Scientist: The target is a helix-turn-helix type 11 domain-containing protein from Methylophilaceae.

Its sequence, possibly just one domain, is: MVTKHDLMAVMVFHCGNRYGISAKQIAKQLDIPERRVRHLVTKCREDGIAICGHPSTGYFVAQTAAEMQETLDFLKDRALHSLKLASTLSKLPMADLIGQLHLRT

The starting design, a 72-residue minibinder, is: QESDDVKLSEEEGKEFIKEIKELAKKGDPEEVKKAFLKLMDDFQKKNNIVISEASIKSKMNIFVKFWKIINQ

Modelled complex:
Amino acid sequence: MVTKHDLMAVMVFHCGNRYGISAKQIAKQLDIPERRVRHLVTKCREDGIAICGHPSTGYFVAQTAAEMQETLDFLKDRALHSLKLASTLSKLPMADLIGQLHLRT
Amino acid sequence: QESDDVKLSEEEGKEFIKEIKELAKKGDPEEVKKAFLKLMDDFQKKNNIVISEASIKSKMNIFVKFWKIINQ
């Protein structure tokens, strides 16, 4: 079964923004569907692995704080968008929803 | 530095992935570092390429960082 380690074996040759590899190219190298590549990238990002970039233009491993920050900003914006939607639906401020994620007793 | 991250043949890429997979199963970061450097030396010889020592060290550091994350 293709794992996150297998994805990282590909990605060590694609460090820095000029060395990106597309999801299609990764899929050929790992012999898996493109959908599975995007899933593995998402799982790695959930673990905090700095895979930057876009499936169609290329994924790369961040080598600089600027490259890492770009991916962090993207993920932060998605999280804030989700919380904004929840705030709208529930009529609660985002701060209250964030408190609920820390858990209630 | 050298504009030469070499694109592996499909067969070479698959073999490299297998070697990394076995390397990733080691239980000690220092063993992983040593094995990665050995693998990169073997890769350079097999493909008749030169990758700078700085680039190899950077790749090693990146791989070990992520190996630690994945193996938590």
């Amino acid at each position: 079964m293709v794992t996150k380690h297998d994805l990282m074996a590909v990605m060590v040759f694609h460090c820095g923004n000029r060395y990106g590899i597309s999801a299609k190219q990764i899929a050929k190298q790992l012999d898996i569907p493109e959908r599975r590549v995007r899933h593995l990238v998402t799982k790695c990002r959930e673990d905090g692995i700095a895979i930057c970039g876009h499936p169609s233009t290329g994924y790369f491993v961040a080598q600089t704080a600027a490259e890492m920050q770009e991916t962090l900003d993207f993920l932060k914006d998605r999280a804030l968008h989700s919380l904004k939607l929840a705030s709208t639906l529930s009529k609660l401020p985002m701060a209250d929803l964030i408190g609920q994620l820390h858990l209630r007793t | 530095q050298e504009s030469d991250d070499v694109k592996l043949s499909e067969e070479e890429g698959k073999e490299f992935i297998k070697e990394i997979k076995e390397l990733a199963k080691k239980g000690d970061p220092e063993e992983v570092k040593k094995a990665f450097l050995k693998l990169m030396d073997d890769f350079q010889k097999k493909n008749n390429i030169v990758i700078s020592e700085a680039s190899i060290k950077s790749k090693m550091n990146i791989f070990v960082k992520f190996w630690k994350i994945i193996n938590q």

Which site does it cover?

Colleague: A mostly helical surface. Binder helix 1 lies against target Asp6, Ala9, Val10 and Phe13, while helix 3 covers target His5, Met8, Val12, Ile49 and Val61. All structures and effects on binding here are computed predictions, not laboratory measurements.

Scientist: Is the candidate with binder Ile70 to Leu an upgrade or a downgrade?

Colleague: A predicted downgrade. Ile70, on helix 3, rests against target Lys4, His5 and Ile49. With leucine, the binder cannot be placed reliably, perhaps because the different branching fits poorly here. The start remains our working design, which changes only when a candidate improves on it.

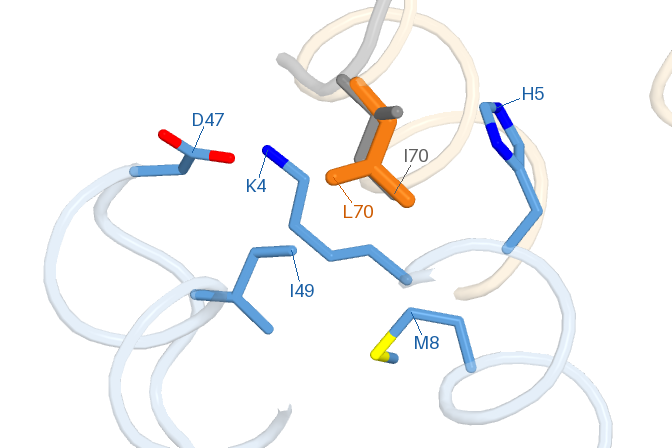
Binder Ile70 to Leu, with the old side chain gray, the new one orange, and target residues including Lys4, His5 and Ile49 blue. Dashes in these pictures mark polar contacts in a single prediction; the discussion ignores those that don't recur across predictions.

Scientist: True or false: binder Phe16 to Val with Ile17 to Met would favor binding.

Colleague: False; they are predicted to disfavor it. On helix 1, Phe16 meets target Phe13, and Ile17 meets target Asp6, Val10 and Leu30. The new arrangement is uncertain. Losing aromatic packing may hurt, but neither substitution is isolated.

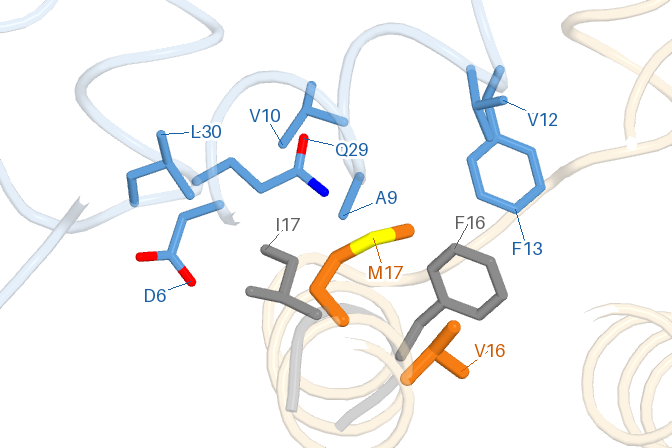
Binder Phe16 to Val and Ile17 to Met, with target Asp6, Val10, Phe13 and Leu30.

Scientist: What are binder Lys7 to Arg and Lys59 to Met likely to do to binding?

Colleague: Likely diminish it, the prediction says. Loop residue Lys7 has no lasting target contact, but Lys59 on helix 3 hydrogen-bonds to the backbone of target Val12. Methionine's side chain cannot do that, which may be why no dependable complex emerges.

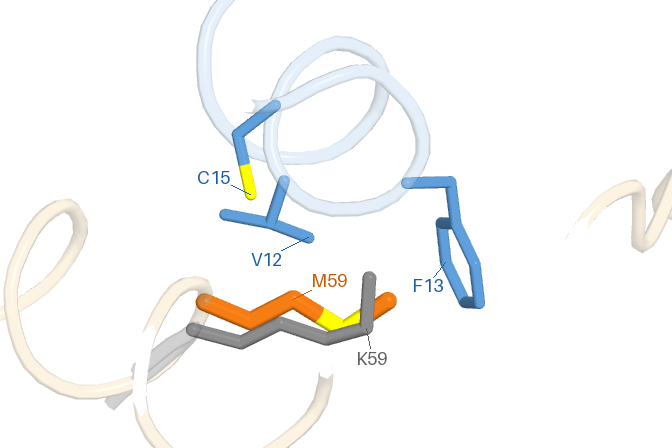
Binder Lys59 to Met, with target Val12, Phe13 and Cys15.

Scientist: What do binder Ile17 to Leu, Ile20 to Phe and Ile69 to Tyr do?

Colleague: They weaken predicted binding. Ile17 sits by target Val10, Ile20 against target Ala9, and Ile69 against target Asp47 and Ile49. Aromatic rings might crowd the latter spots, though the candidate's placement is too uncertain to tell.

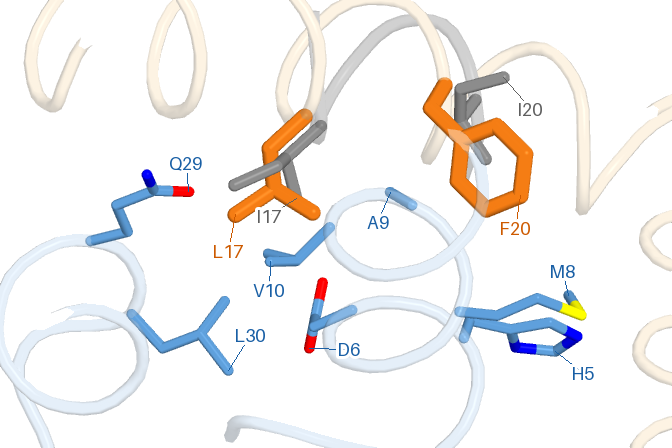
Binder Ile17 to Leu and Ile20 to Phe, with target Asp6, Ala9, Val10 and Leu30.

Scientist: Would you classify binder Phe63 to Val as affinity-enhancing, affinity-reducing or neutral?

Colleague: Affinity-reducing, as modelled. Phe63 reaches from helix 3 to target Met8 and Val12. Valine is probably too short to cover that nonpolar patch, and the binder finds no clear position.

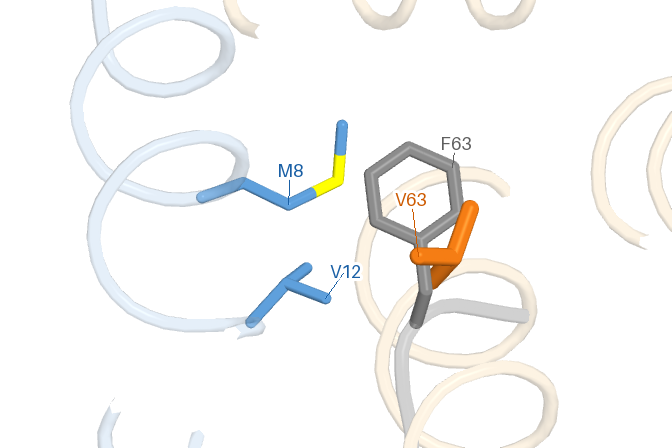
Binder Phe63 to Val, with target Met8 and Val12.

Scientist: Does the binder bind better with Lys21 to Arg and Ser58 to Lys?

Colleague: Yes, it is predicted to, and both enter the working design. Arg21 on helix 1 keeps the salt bridge to target Asp6 but loses lysine's hydrogen bond to the target Met1 backbone. On helix 3, Lys58 only grazes target Gln63, where serine made a hydrogen bond. Binder Phe16 gains contact with target Ala9. Arginine's broad charged group may suit the aspartate, but either substitution could be responsible.

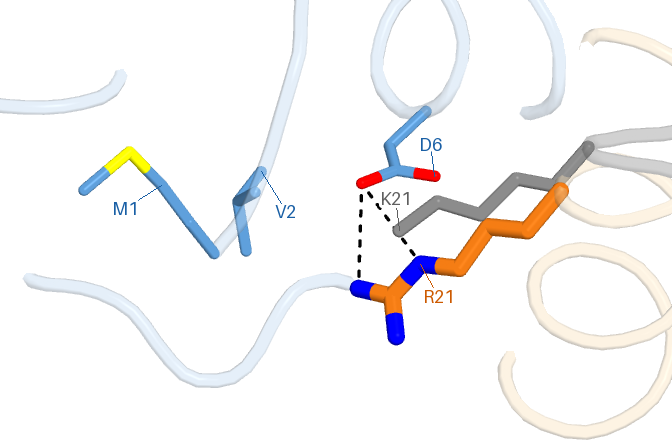
Binder Lys21 to Arg, with target Met1, Val2 and Asp6.

Scientist: Is binder Ile69 to Trp with Ile70 to Tyr an upgrade or a downgrade?

Colleague: A large predicted downgrade. Both isoleucines lie against target Ile49 at the end of helix 3. The replacements yield no trustworthy arrangement, suggesting too little room for such bulky rings together.

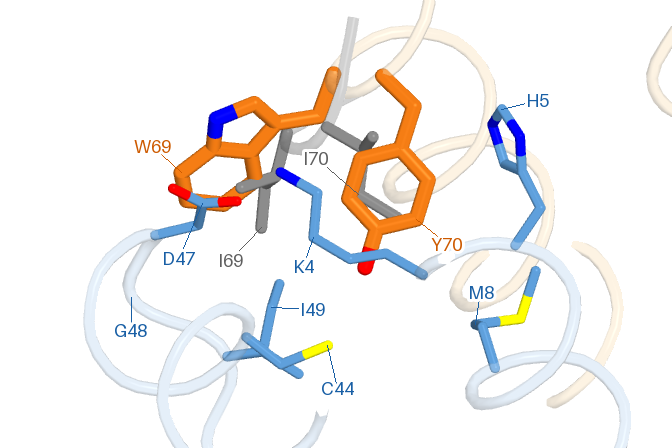
Binder Ile69 to Trp and Ile70 to Tyr, with target Lys4, His5, Asp47 and Ile49.

Scientist: True or false: binder Asp5 to His would favor binding.

Colleague: True in the prediction, so it is carried forward. This loop position leans on target Tyr19 before and after, so the contacts alone don't explain the gain. Histidine's ring may suit an aromatic neighbor better than a negative charge does.

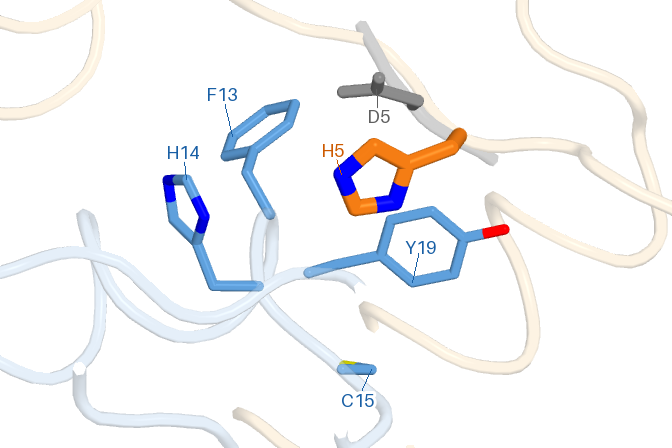
Binder Asp5 to His, with target Phe13, His14, Cys15 and Tyr19.

Scientist: What are binder Glu10 to Ala, Leu23 to Ala and Ile62 to Thr likely to do?

Colleague: They are expected to diminish binding sharply. On helix 1, position 10 shifts from brushing target Lys28 to brushing Gln29, while position 23 has no steady partner either way. Ile62 on helix 3 lightly meets target Val12, Cys15 and Val61; threonine reaches only Cys15. Binder Ile70 gains target Met8, but binder Lys14 and Ile17 lose target Gln29, and Ile17 also loses target Val10. A smaller, polar residue at 62 is a plausible cause.

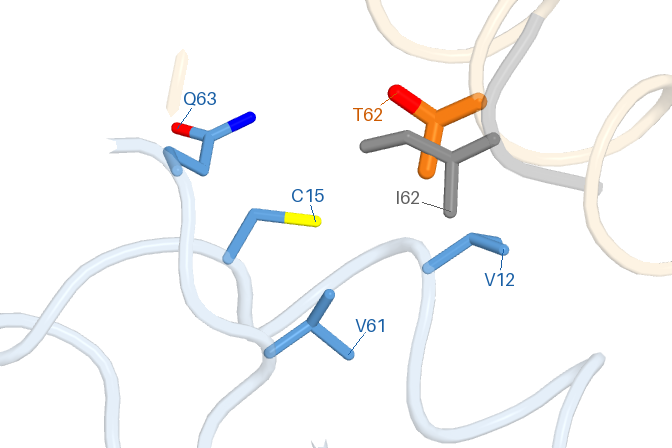
Binder Ile62 to Thr, with target Val12, Cys15 and Val61.

Scientist: What do binder Glu10 to Ala, Phe66 to Ala and Ile70 to Leu do?

Colleague: They strengthen predicted binding, and all join the working design. Ala10 again skims target Gln29. Ala66 on helix 3 keeps target Met8 and Ile49 but gives up Val61, and Leu70 keeps isoleucine's partners. Binder Ile62 settles against target Val12, while binder Trp67 leaves target His5. Since Leu70 alone hurts the starting design, context seems to matter: less bulk at 66 may let the helix sit differently.

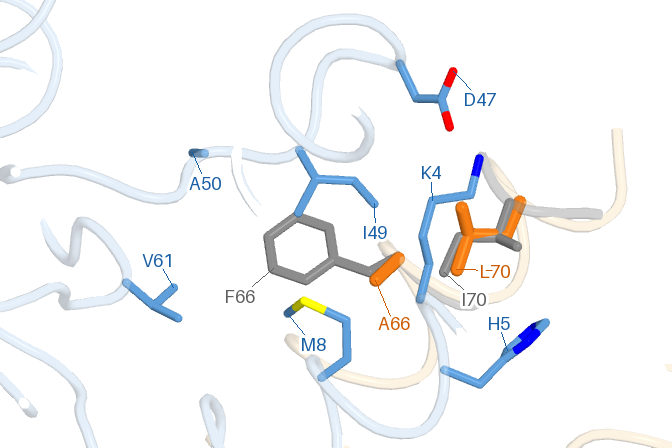
Binder Phe66 to Ala and Ile70 to Leu, with target Lys4, His5, Met8, Ile49 and Val61.

Scientist: How would you classify binder Leu8 to Pro with Phe63 to Tyr?

Colleague: Neutral for predicted affinity, so neither is kept. Loop position 8 stays against target Phe13. Tyr63 keeps target Met8, loses Val12 and hydrogen-bonds to target His5. Binder Phe43 gains target Phe13 and binder Trp67 regains target His5, but binder Lys59 loses its hydrogen bond. Gains and losses may cancel.

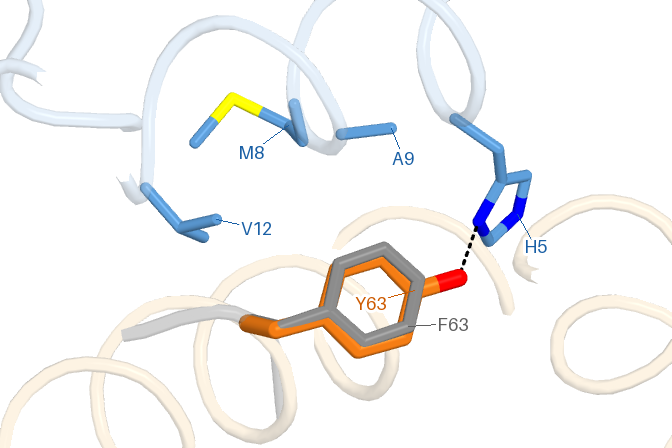
Binder Phe63 to Tyr, with target His5, Met8 and Val12.

Scientist: Does the binder bind better with Leu8 to Pro alone?

Colleague: No, far worse in the prediction. Pro8 still meets target Phe13, joined by binder Phe43, but binder Lys14 and Ile17 lose target Gln29, and Ile17 loses target Val10. Proline may constrain the loop unfavorably. The comparison implies that Tyr63 offsets this cost in the previous candidate.

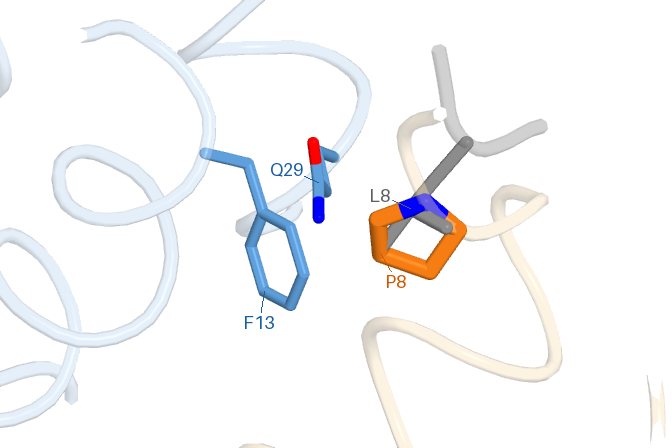
Binder Leu8 to Pro, with target Phe13 and Gln29.

Scientist: Is binder Ile20 to Leu with Lys59 to Met an upgrade or a downgrade?

Colleague: A steep downgrade, as computed. Ile20 fits against target Ala9, while Lys59 lies along target Val12 and Phe13 and hydrogen-bonds to the Val12 backbone. The new contacts can't be determined; altered branching or the missing amine could each matter.

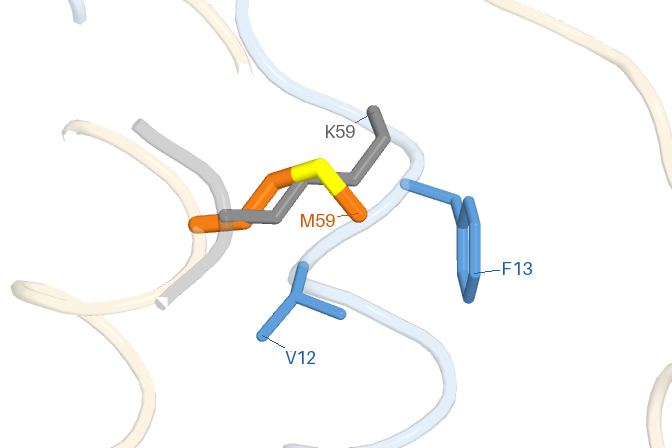
Binder Lys59 to Met, with target Val12 and Phe13.

Scientist: True or false: binder His5 to Asp with Leu70 to Val would favor binding.

Colleague: False; predicted binding falls. Binder Asp5 adds a hydrogen bond to target Tyr19, and binder Trp67 regains target His5. However, the shorter Val70 no longer reaches target Ile49, and binder Phe63 loses target Val12. An extra hydrogen bond doesn't guarantee improvement.

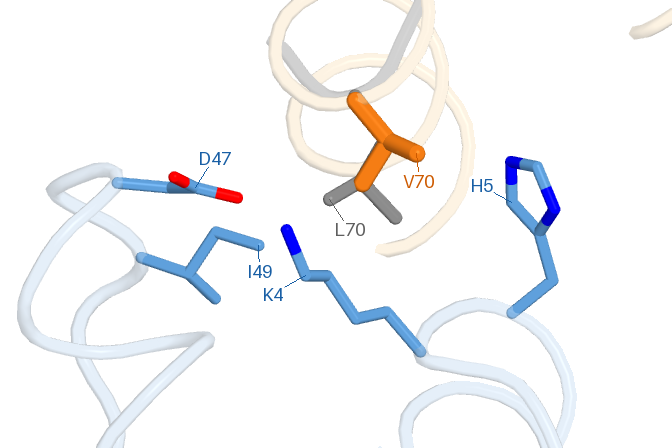
Binder Leu70 to Val, with target Lys4, His5 and Ile49.

Scientist: What are binder Lys59 to Gln and Ile62 to Arg likely to do?

Colleague: Greatly diminish binding, by the prediction. Both original residues touch target Val12, and Ile62 also covers target Cys15 and Val61. No reliable complex forms in the model. Arginine would bring charge to a nonpolar patch, though losing the lysine may contribute.

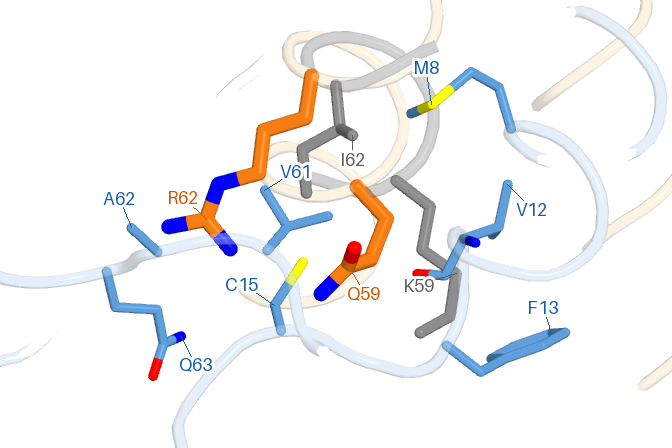
Binder Lys59 to Gln and Ile62 to Arg, with target Val12, Phe13, Cys15 and Val61.

Scientist: What do binder Glu19 to Leu and Phe63 to Tyr do?

Colleague: They strengthen modelled binding, and the working design takes both. Position 19 on helix 1 has no persistent target contact in either form. Tyr63 keeps target Met8 and trades Val12 for a hydrogen bond to target His5, which binder Trp67 now touches too. That fits tyrosine's earlier benefit, although Leu19 could help indirectly.

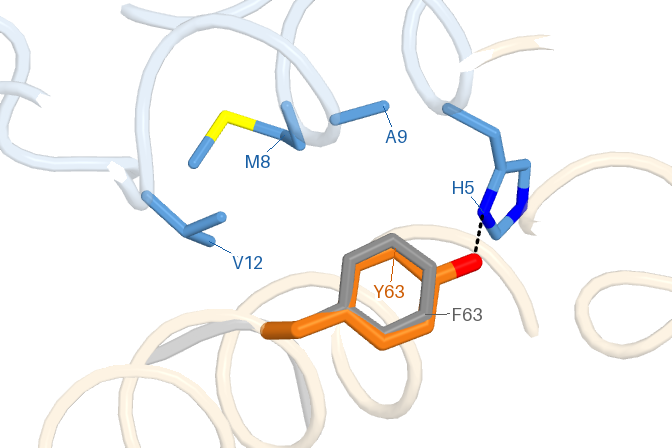
Binder Phe63 to Tyr, with target His5, Met8, Ala9 and Val12.

Scientist: How would you classify binder Leu8 to Pro with Ile17 to Val?

Colleague: Affinity-reducing, as predicted. Pro8 retains target Phe13, but the smaller Val17 keeps only target Asp6 and Leu30, losing Ala9, Val10 and Gln29. Binder Tyr63 and Trp67 let go of target His5. New contacts, binder Met40 with target Phe13 and Tyr63 with target Val12, apparently don't compensate.

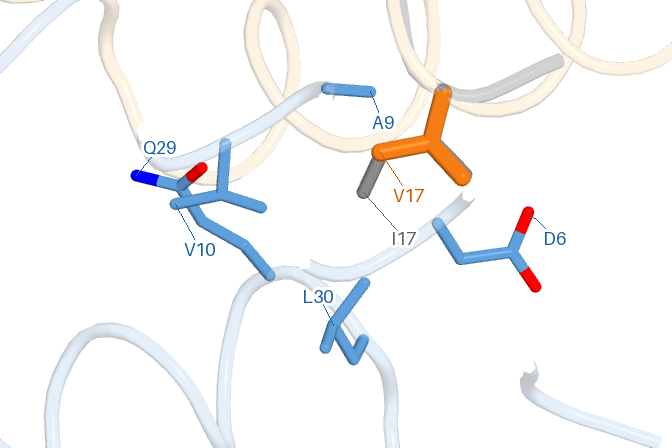
Binder Ile17 to Val, with target Asp6, Ala9, Val10, Gln29 and Leu30.

Scientist: Does this working design bind better with just Leu8 to Pro?

Colleague: No, it is predicted to bind worse. Either residue touches target Phe13, so the contacts don't explain it. A cost from proline's rigid backbone remains plausible.

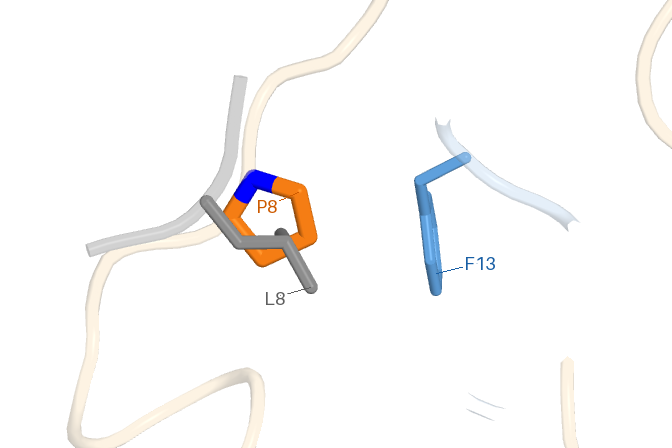
Binder Leu8 to Pro, with target Phe13.

Scientist: Which design comes out best overall?

Colleague: The one carrying binder Asp5 to His, Glu10 to Ala, Glu19 to Leu, Lys21 to Arg, Ser58 to Lys, Phe63 to Tyr, Phe66 to Ala and Ile70 to Leu. It is predicted to bind far better than the start, with a confidently modelled interface.

Its sequence is: QESDHVKLSAEEGKEFIKLIRELAKKGDPEEVKKAFLKLMDDFQKKNNIVISEASIKKKMNIYVKAWKILNQ

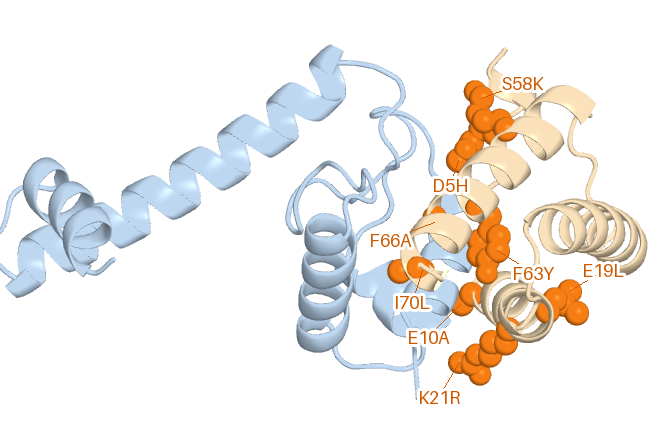
The whole final complex, with the target pale blue, the binder pale orange and side chains that differ from the start as orange spheres.

Scientist: So what does this target want from a binder?

Colleague: The predictions favor well-fitted nonpolar side chains with polar partners alongside. In the binder's loop, that means His5 against target Tyr19 and Leu8 against target Phe13. On helix 1, binder Phe16, Ile17 and Ile20 cover the surface around target Ala9, and Arg21 supplies a positive charge for target Asp6.

On helix 3, they favor binder Lys59 and Ile62 around target Val12, and Tyr63 with its ring on target Met8 and its hydroxyl toward target His5. Around target Ile49, a small Ala66 works in combination with aliphatic Ile69 and Leu70.

They argue most directly against proline at binder position 8 and valine at 63. From combined substitutions, where blame is less certain, they also discourage shrinking 16, 17 or 70, replacing Lys59, putting polar or charged residues at 62, and placing aromatic rings at 20, 69 or 70.